Biochemist: What are we binding here, and where?

Structural biologist: The target is a putative quinol monooxygenase from Gammaproteobacteria, and the chain we have may be just one domain of it. The site centres on a strand running from Val4 to Ile11. Beside it lies a greasy patch that includes Ile20, Val42, Phe52, Val54 and Phe64, with polar residues such as Gln65, Gln68 and Lys72 around it.

Biochemist: These are the sequences, the second being a 64-residue minibinder.
Target: MNKVTLKGYIIVSSSDLKAIKGELARHIQLTRTEPGCLVFEVIQDSANPCRFDVYEEFVDNIAFQAHQARVKSSYWGEITAPLYGDDS
Starting binder: LSPNAIVHAELKEGGEELSITITISSLRSKLRRYREAKRRGEETEETRKVEAAIALLRSLGLPL

Modelled complex:
């Protein structure tokens, strides 16, 4: 089995902050309960509130793909199809 | 998300590591080819990089 590590960051506009913070806690909680999720951390940078640092580990690619499929059926089903130009 | 927002993702599995830094606007332009490749069951370095960026956005629960 090969552990999957995903790390990185996102830098958003200040106008996006409210949307991100409103959904973030729920996504962290849901992801951490998934089988095979070893680490799931999202940290807002203290010096730059528009930057979020992300670190994730999944036990194998099967667990990683299951996580992707779960989120895809809720949010990412919308982003992998053309958006309506609306953030609802 | 603003089209100027930036995503940087580093995906590591086994001995391989993929890295991508991309704006939201550029990511959106790549989505059609990505969806077509995934529908065919195709995996390329580009497809995995796009998936890594999408995965990072999913971690934040971002609507697009």
């Amino acid at each position: 089995m090969n552990k999957v590590t995903l790390k990185g960051y996102i830098i958003v506009s200040s106008s996006d902050l409210k949307a991100i913070k409103g959904e973030l806690a729920r996504h962290i909680q849901l992801t951490r309960t998934e089988p095979g999720c070893l680490v799931f951390e999202v940290i807002q940078d203290s010096a730059n509130p528009c930057r979020f640092d992300v670190y994730e580990e999944f036990v194998d690619n099967i667990a990683f793909q299951a996580h992707q499929a779960r989120v895809k059926s809720s949010y990412w089903g919308e982003i992998t199809a053309p958006l309506y130009g609306d953030d609802s | 998300l603003s089209p100027n927002a930036i995503v940087h993702a580093e995906l590591k599995e086994g001995g391989e590591e993929l890295s991508i830094t991309i704006t939201i606007s550029s990511l959106r332009s790549k989505l059609r080819r990505y969806r077509e490749a995934k529908r065919r069951g195709e995996e390329t370095e580009e497809t995995r990089k796009v998936e890594a960026a999408i995965a990072l956005l999913r971690s934040l629960g971002l609507p697009l």
How does that binder sit?

Structural biologist: Its first strand pairs with the target's strand through backbone hydrogen bonds at Ile6, His8, Glu10 and Lys12. Its second helix lays Ala55, Leu56 and Leu60 on the greasy patch. Every structure and every outcome we discuss comes from a prediction model, not from an experiment. Each round is compared with the parent, the best design so far.

Biochemist: The first round is L1V/L64V, at the two chain ends. Leu1 packs on the target's Asp16, and Leu64 on its Trp76 and Leu83. What happens?

Structural biologist: The double mutant is a better predicted binder and becomes the parent. Oddly, both ends let go: Val1 only grazes Asp16, and Val64 has no steady contact. Meanwhile the binder's Leu56 gains the target's Ile10, and Leu60 gains Ile20 but loses Val54. The contacts don't settle why this helps, or which mutation matters.

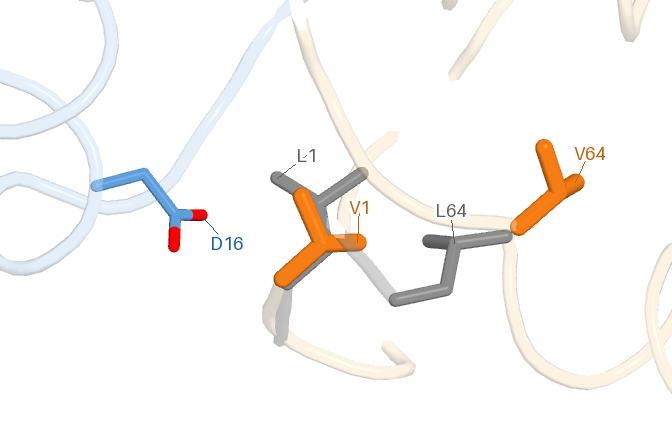
Close-up of L1V/L64V, the old binder laid onto the new pose, with the target's Asp16 drawn; old side chains are gray, new ones orange and target residues blue. The close-ups each come from a single predicted structure, whose polar contacts are dashed; a bond that most other predictions lack is treated as absent in the text.

Biochemist: Next is H8I/L60E. His8 is in the pairing strand, against the target's Tyr9, while Leu60 in the second helix packs on Ile10, Ile20, Val42 and Phe52.

Structural biologist: That pair is a far poorer predicted binder, so the parent stays. The model can no longer place the binder with confidence, which leaves no new contacts to read. A likely reason is Glu60, which would bring a negative charge to a greasy pocket, though H8I came along with it.

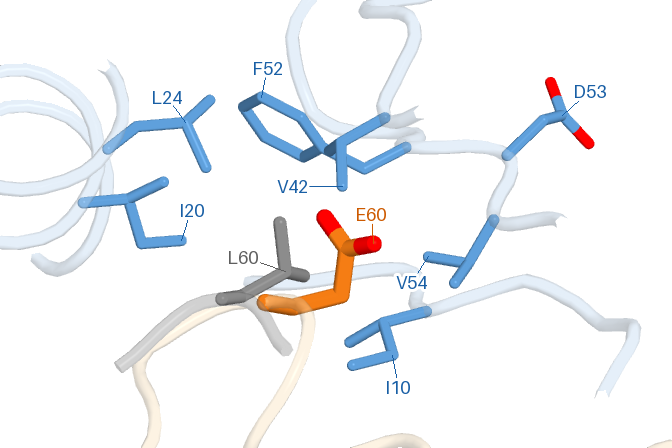
Close-up of L60E, the variant laid onto the earlier design's pose, with target residues including Ile10, Ile20, Val42 and Phe52.

Biochemist: Then E10K/L56T/G61N. Glu10 pairs with the target's Lys7 through its backbone, Leu56 packs on Leu6, Tyr9, Ile10 and Val54, and Gly61 lightly touches His27 and Tyr75.

Structural biologist: With all three, the design is a far poorer predicted binder, and the parent is unchanged. Again no trustworthy placement emerges. Thr56 is smaller and more polar than leucine, which may cost greasy contact, but the round can't separate the three.

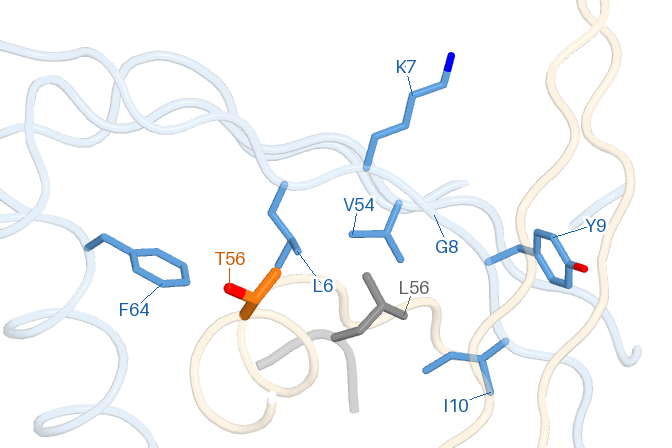
Close-up of L56T, the variant laid onto the earlier design's pose, with target residues including Leu6, Tyr9, Ile10 and Val54.

Biochemist: What about aromatics, in A5Y/L56Y? Ala5 sits just before the strand, near the target's Ile11 and Val12, and Leu56 is the helix residue we just discussed.

Structural biologist: It is much the poorer predicted binder, and the parent holds. The model loses its confident pose here too. Tyrosine is far larger than alanine and bulkier than leucine, so crowding is a fair guess, at either position.

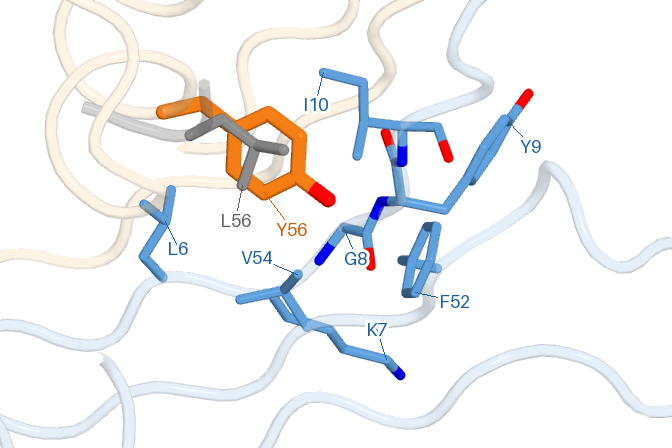
Close-up of L56Y, with target residues including Leu6, Tyr9, Ile10 and Val54.

Biochemist: E10M/A52D/L60R changes the strand's Glu10 and two residues of the second helix: Ala52, which grazes the target's Leu6, and Leu60 in its greasy pocket.

Structural biologist: This triple is a far poorer predicted binder, and we keep the parent. No reliable pose survives. Asp52 and Arg60 both put charge beside greasy target residues, a plausible cause, but E10M is not excluded.

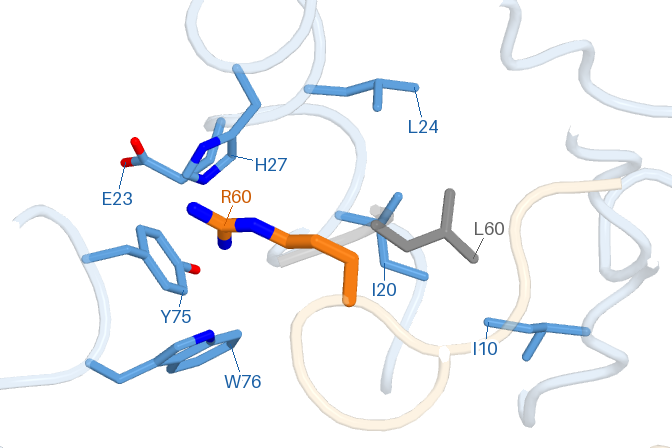
Close-up of L60R, the variant laid onto the earlier design's pose, with target residues including Ile10, Ile20, Leu24 and Trp76.

Biochemist: Now S2N/L56M/P63N. Ser2 has a backbone hydrogen bond to the target's Asp16, Leu56 is in the helix, and Pro63 near the tail brushes Trp76.

Structural biologist: The triple is a better predicted binder and takes over as the parent. Asn2 packs on the target's Ser13, with the Asp16 bond no longer listed. Met56 keeps Leu6, Ile10 and Val54, and trades Tyr9 for Lys7 and Gly8. Asn63 lightly meets Gly77 and Ala81. Methionine is greasy and flexible, which may suit this surface, but credit belongs to the set.

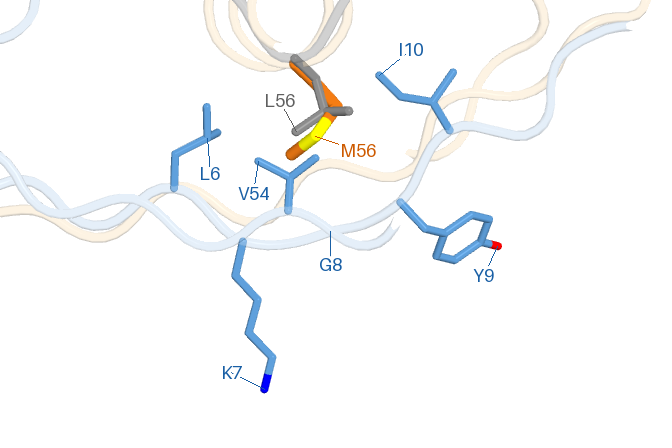
Close-up of L56M, with the target's Leu6, Lys7, Gly8, Tyr9, Ile10 and Val54.

Biochemist: A52E stands alone this time. Ala52 only grazes the target's Leu6, so is there room for a glutamate?

Structural biologist: Apparently not: A52E is a far poorer predicted binder, and the parent stays. One mutation is enough to cost the model its confident placement. Glutamate is larger than alanine and charged, a poor match for Leu6, I would infer.

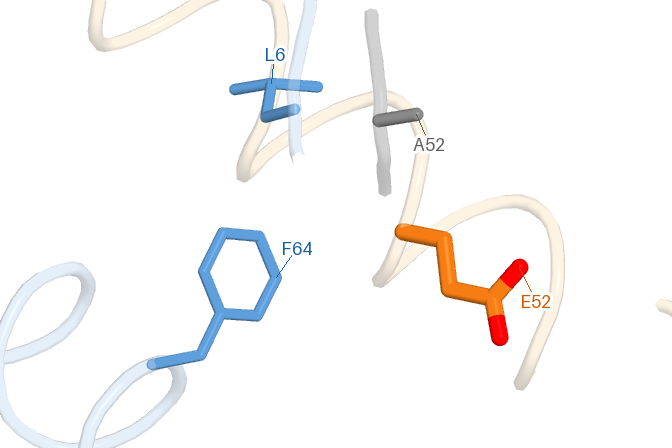
Close-up of A52E, the variant laid onto the earlier design's pose, with the target's Leu6 and Phe64.

Biochemist: H8I returns in H8I/R28W. Arg28, in the first helix, packs on the target's Tyr84.

Structural biologist: The pair is a far poorer predicted binder and is dropped. With no dependable pose, we can't say what either residue does. Isoleucine lacks histidine's polarity and tryptophan lacks arginine's charge, but the blame can't be divided.

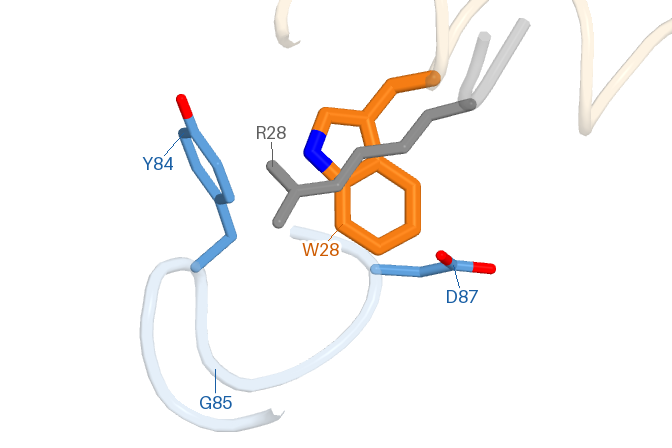
Close-up of R28W, with the target's Tyr84, Gly85 and Asp87.

Biochemist: E13D keeps the charge and shortens the side chain. Glu13 ends the pairing strand, packed on the target's Val4.

Structural biologist: E13D is a poorer predicted binder, so the parent remains. Asp13 still packs on Val4, and Val64 even picks up Leu83. The contacts hardly account for the drop; the shorter reach of aspartate is only a possible reason.

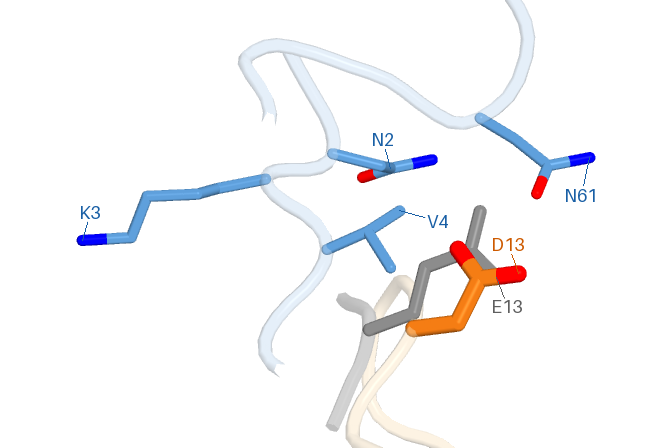
Close-up of E13D, with the target's Asn2, Lys3, Val4 and Asn61.

Biochemist: L57V trims a helix residue that packs on the target's Ile10.

Structural biologist: This one is a better predicted binder and becomes the parent. Val57 merely skims Ile10, yet its neighbour Met56 gains Tyr9, and Arg58 no longer crowds the target's Lys72. Easing that clash of like charges may be part of the benefit.

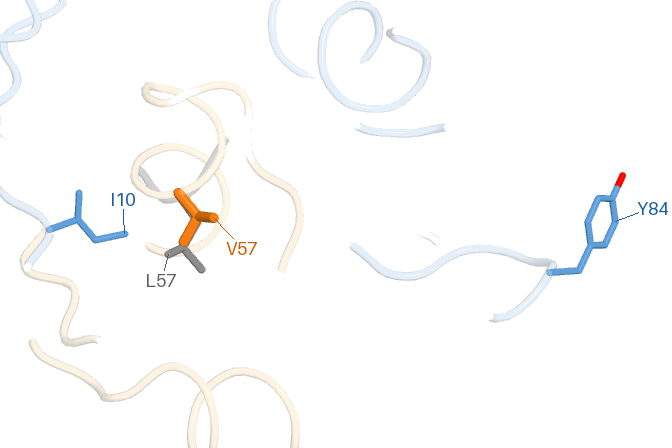
Close-up of L57V, with the target's Ile10 and Tyr84.

Biochemist: V1K/H8L next. Val1 lies near the target's Asp16, and His8 pairs with and packs on Tyr9.

Structural biologist: Together they make a poorer predicted binder, and the parent stands. Leu8 keeps both the backbone pairing and the packing on Tyr9. Lys1 finds no steady partner, while Asn2 loses Ser13 and its backbone bond to Asp16. New contacts by Ile24 and Arg28 with Tyr84 and Gly85 don't make up for it. The lost anchoring at Asn2 may matter, but neither mutation is isolated.

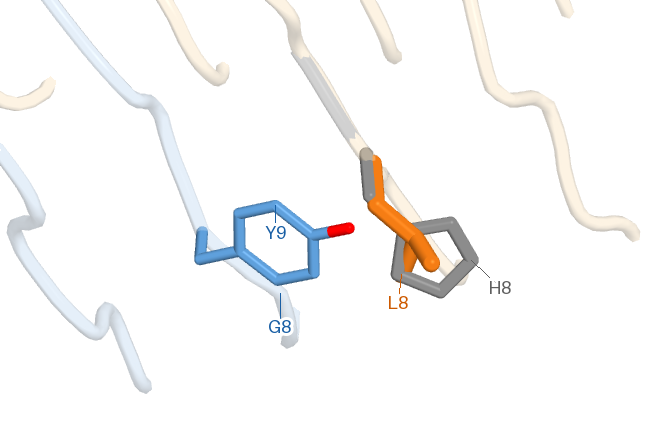
Close-up of H8L, with the target's Gly8 and Tyr9.

Biochemist: E13L/E51L removes two glutamates. Glu13 packs on the target's Val4 and Asn61; Glu51, in the second helix, hydrogen-bonds to Gln65.

Structural biologist: The result is a poorer predicted binder, and we stay with the parent. Leu13 keeps Asn61 but loses Val4, and Leu51 touches nothing steadily. A leucine side chain can't hydrogen-bond to Gln65, a probable part of the cost.

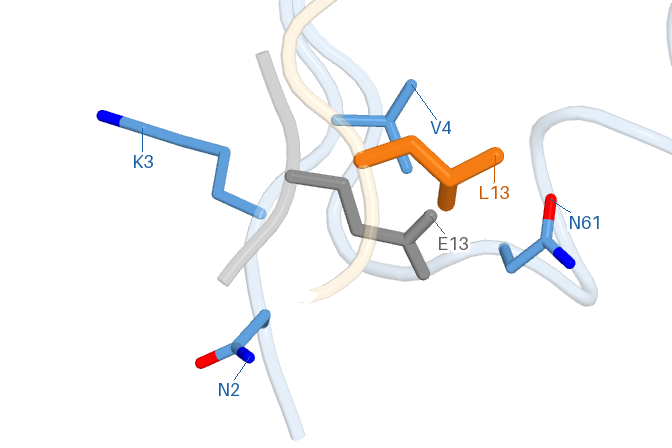
Close-up of E13L, with the target's Asn2, Lys3, Val4 and Asn61.

Biochemist: L31R/G41R/N63P mostly avoids the interface. Leu31 in the first helix and Gly41 in a loop have no steady target contact, and Asn63 just grazes Thr80.

Structural biologist: Even so, the triple is a far poorer predicted binder, and the parent is kept. The confident pose disappears. Contacts can't explain that; swapping greasy Leu31 for a charged arginine might disturb the binder itself, but that is a guess among three changes.

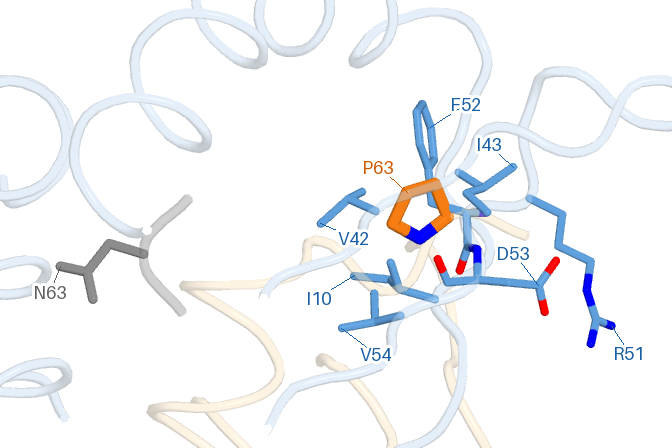
Close-up of N63P, the variant laid onto the earlier design's pose, with target residues including Ile10, Val42, Phe52 and Val54.

Biochemist: I54S also changes a residue without target contact, this time in the second helix.

Structural biologist: It is a poorer predicted binder, leaving the parent in place. Ser54 touches nothing on the target either, but Glu51 loses its bond to Gln65 and Arg58 again comes close to Lys72. Serine is smaller and more polar than isoleucine, so the helix may be less well supported.

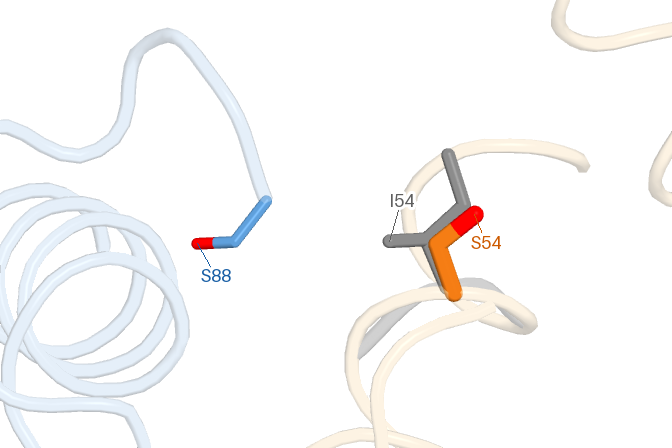
Close-up of I54S, with the target's Ser88.

Biochemist: V57M puts a longer side chain back at position 57, which currently skims the target's Ile10.

Structural biologist: V57M is a poorer predicted binder, so valine stays in the parent. Met57 meets Ile10 just as lightly, while Val1 gains Leu83 and Val64 gains Tyr84. More contacts, yet a worse prediction. Since the larger leucine also trailed valine, size is a reasonable suspect.

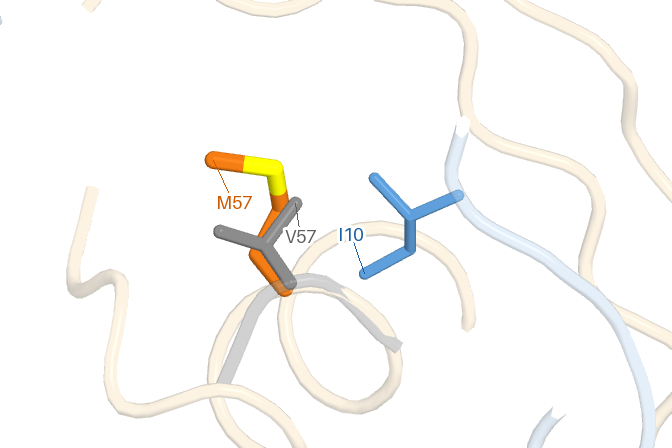
Close-up of V57M, with the target's Ile10.

Biochemist: M56Y tests tyrosine at 56 by itself. Met56 packs on the target's Leu6, Lys7, Gly8, Tyr9 and Val54.

Structural biologist: Alone, it still gives a far poorer predicted binder, and the parent stays. Tyr56 does gain side-chain hydrogen bonds to the backbone of Gly8 and Tyr9, but packs only on Leu6 and Gly8. Elsewhere, Glu51 loses Gln65, and Arg58 loses its bonds to His27 and Gln68. The rigid, bulky ring probably fits less well than flexible methionine.

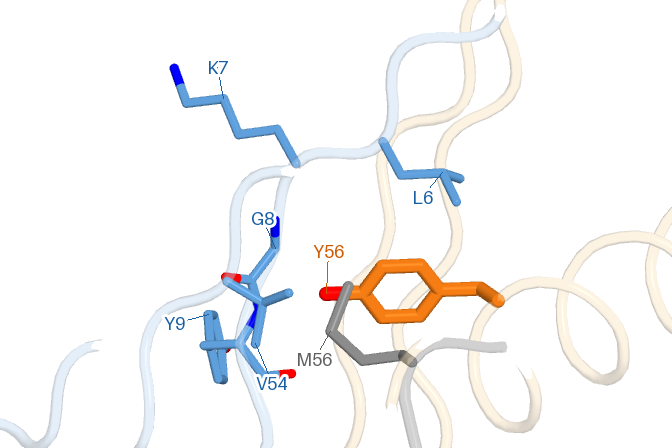
Close-up of M56Y, with the target's Leu6, Lys7, Gly8, Tyr9 and Val54.

Biochemist: Y34W/A55M enlarges both helices. Tyr34 has no steady target contact, and Ala55 packs on Phe64.

Structural biologist: The pair is a far poorer predicted binder and isn't adopted. Met55 keeps Phe64 and adds Gln68, which Trp34 grazes and Glu51 now packs against. But Arg58 loses its hydrogen bond to Gln68, and Ser59 loses Val54. The added bulk may be crowding Gln68, though either mutation could be responsible.

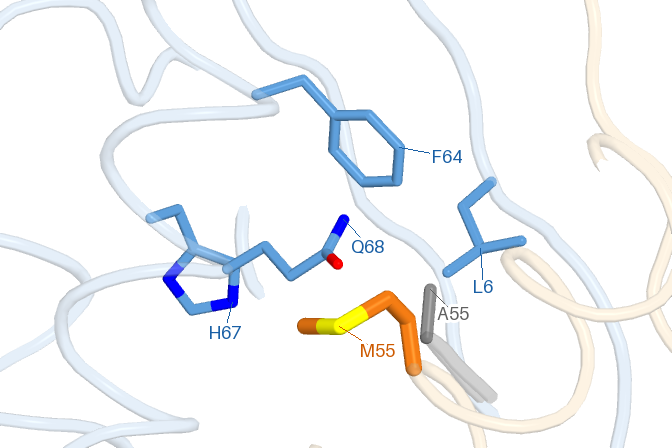
Close-up of A55M, with the target's Leu6, Phe64, His67 and Gln68.

Biochemist: G61N is on its own now. Gly61 follows the second helix and lightly touches the target's His27.

Structural biologist: It is a far poorer predicted binder, and the parent is retained. The model finds no pose it trusts. Glycine has no side chain, so asparagine's added bulk is the likeliest trouble at this turn.

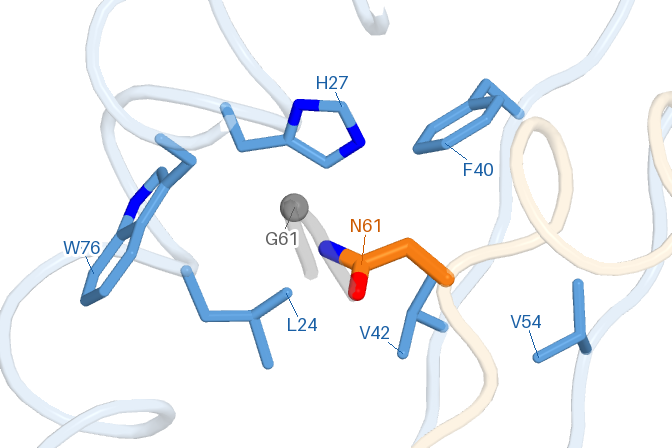
Close-up of G61N, the variant laid onto the earlier design's pose, with target residues including Leu24, His27, Val42 and Val54.

Biochemist: And M56I/R58S? Arg58 hydrogen-bonds to the target's Gln68 and packs on Val71 and Lys72, with a backbone bond to His27.

Structural biologist: That double is a poorer predicted binder, so the parent survives. Ile56 swaps Lys7 for Ile10 and otherwise packs as before. Ser58 keeps the backbone bond but loses Gln68, Val71 and Lys72. Serine is probably too short to replace arginine there, although M56I may contribute.

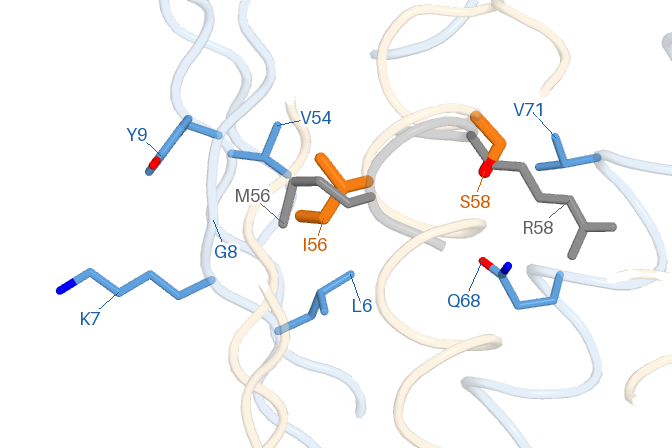
Close-up of M56I/R58S, with target residues including Leu6, Tyr9, Val54, Gln68 and Val71.

Biochemist: So which design stands at the end?

Structural biologist: The one set by L57V, carrying L1V, S2N, L56M, L57V, P63N and L64V. It is a far better predicted binder than the start, with a confident modelled interface.
Best design: VNPNAIVHAELKEGGEELSITITISSLRSKLRRYREAKRRGEETEETRKVEAAIAMVRSLGLNV

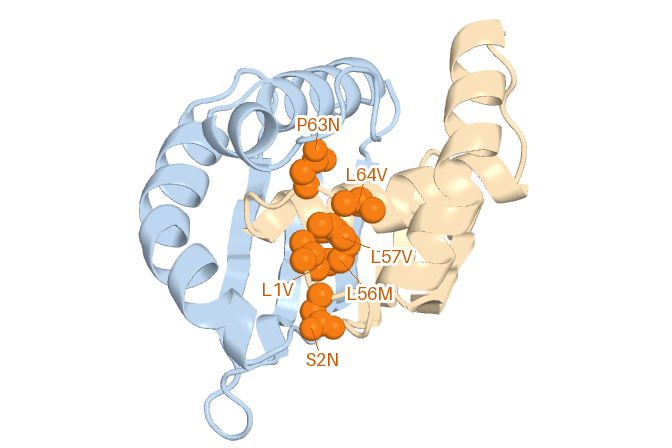
The whole final complex, target pale blue and binder pale orange, with side chains that differ from the start as orange spheres.

Biochemist: What does this target want from a binder?

Structural biologist: The predictions favor a strand paired along the target's Val4 to Ile11, and a helix with a greasy face beside it. On the strand, Ile6, His8, Glu10 and Lys12 supply the backbone bonds; changes at 8 and 10 came only in company, so their side-chain needs stay open. Glu13 is preferred over aspartate, and leucine did no better in a pair.

On the helix, position 56 favors a flexible, greasy side chain: methionine arrived in a winning set, and tyrosine fails even alone. Position 57 favors valine over leucine or methionine. Leu60 belongs in the greasy pocket, and both charged replacements sat in failed combinations. Small residues look right at 52, 55 and 61, with single-mutation evidence for Ala52 over glutamate and Gly61 over asparagine.

Around that core, polar partners help: Glu51 for Gln65, and Arg58 for Gln68, ideally without crowding Lys72. Ile54 is worth keeping despite touching nothing on the target. What to avoid, then, is charge against the greasy patch, bulk where the helix sits close, and the assumption that more contacts mean a better predicted binder.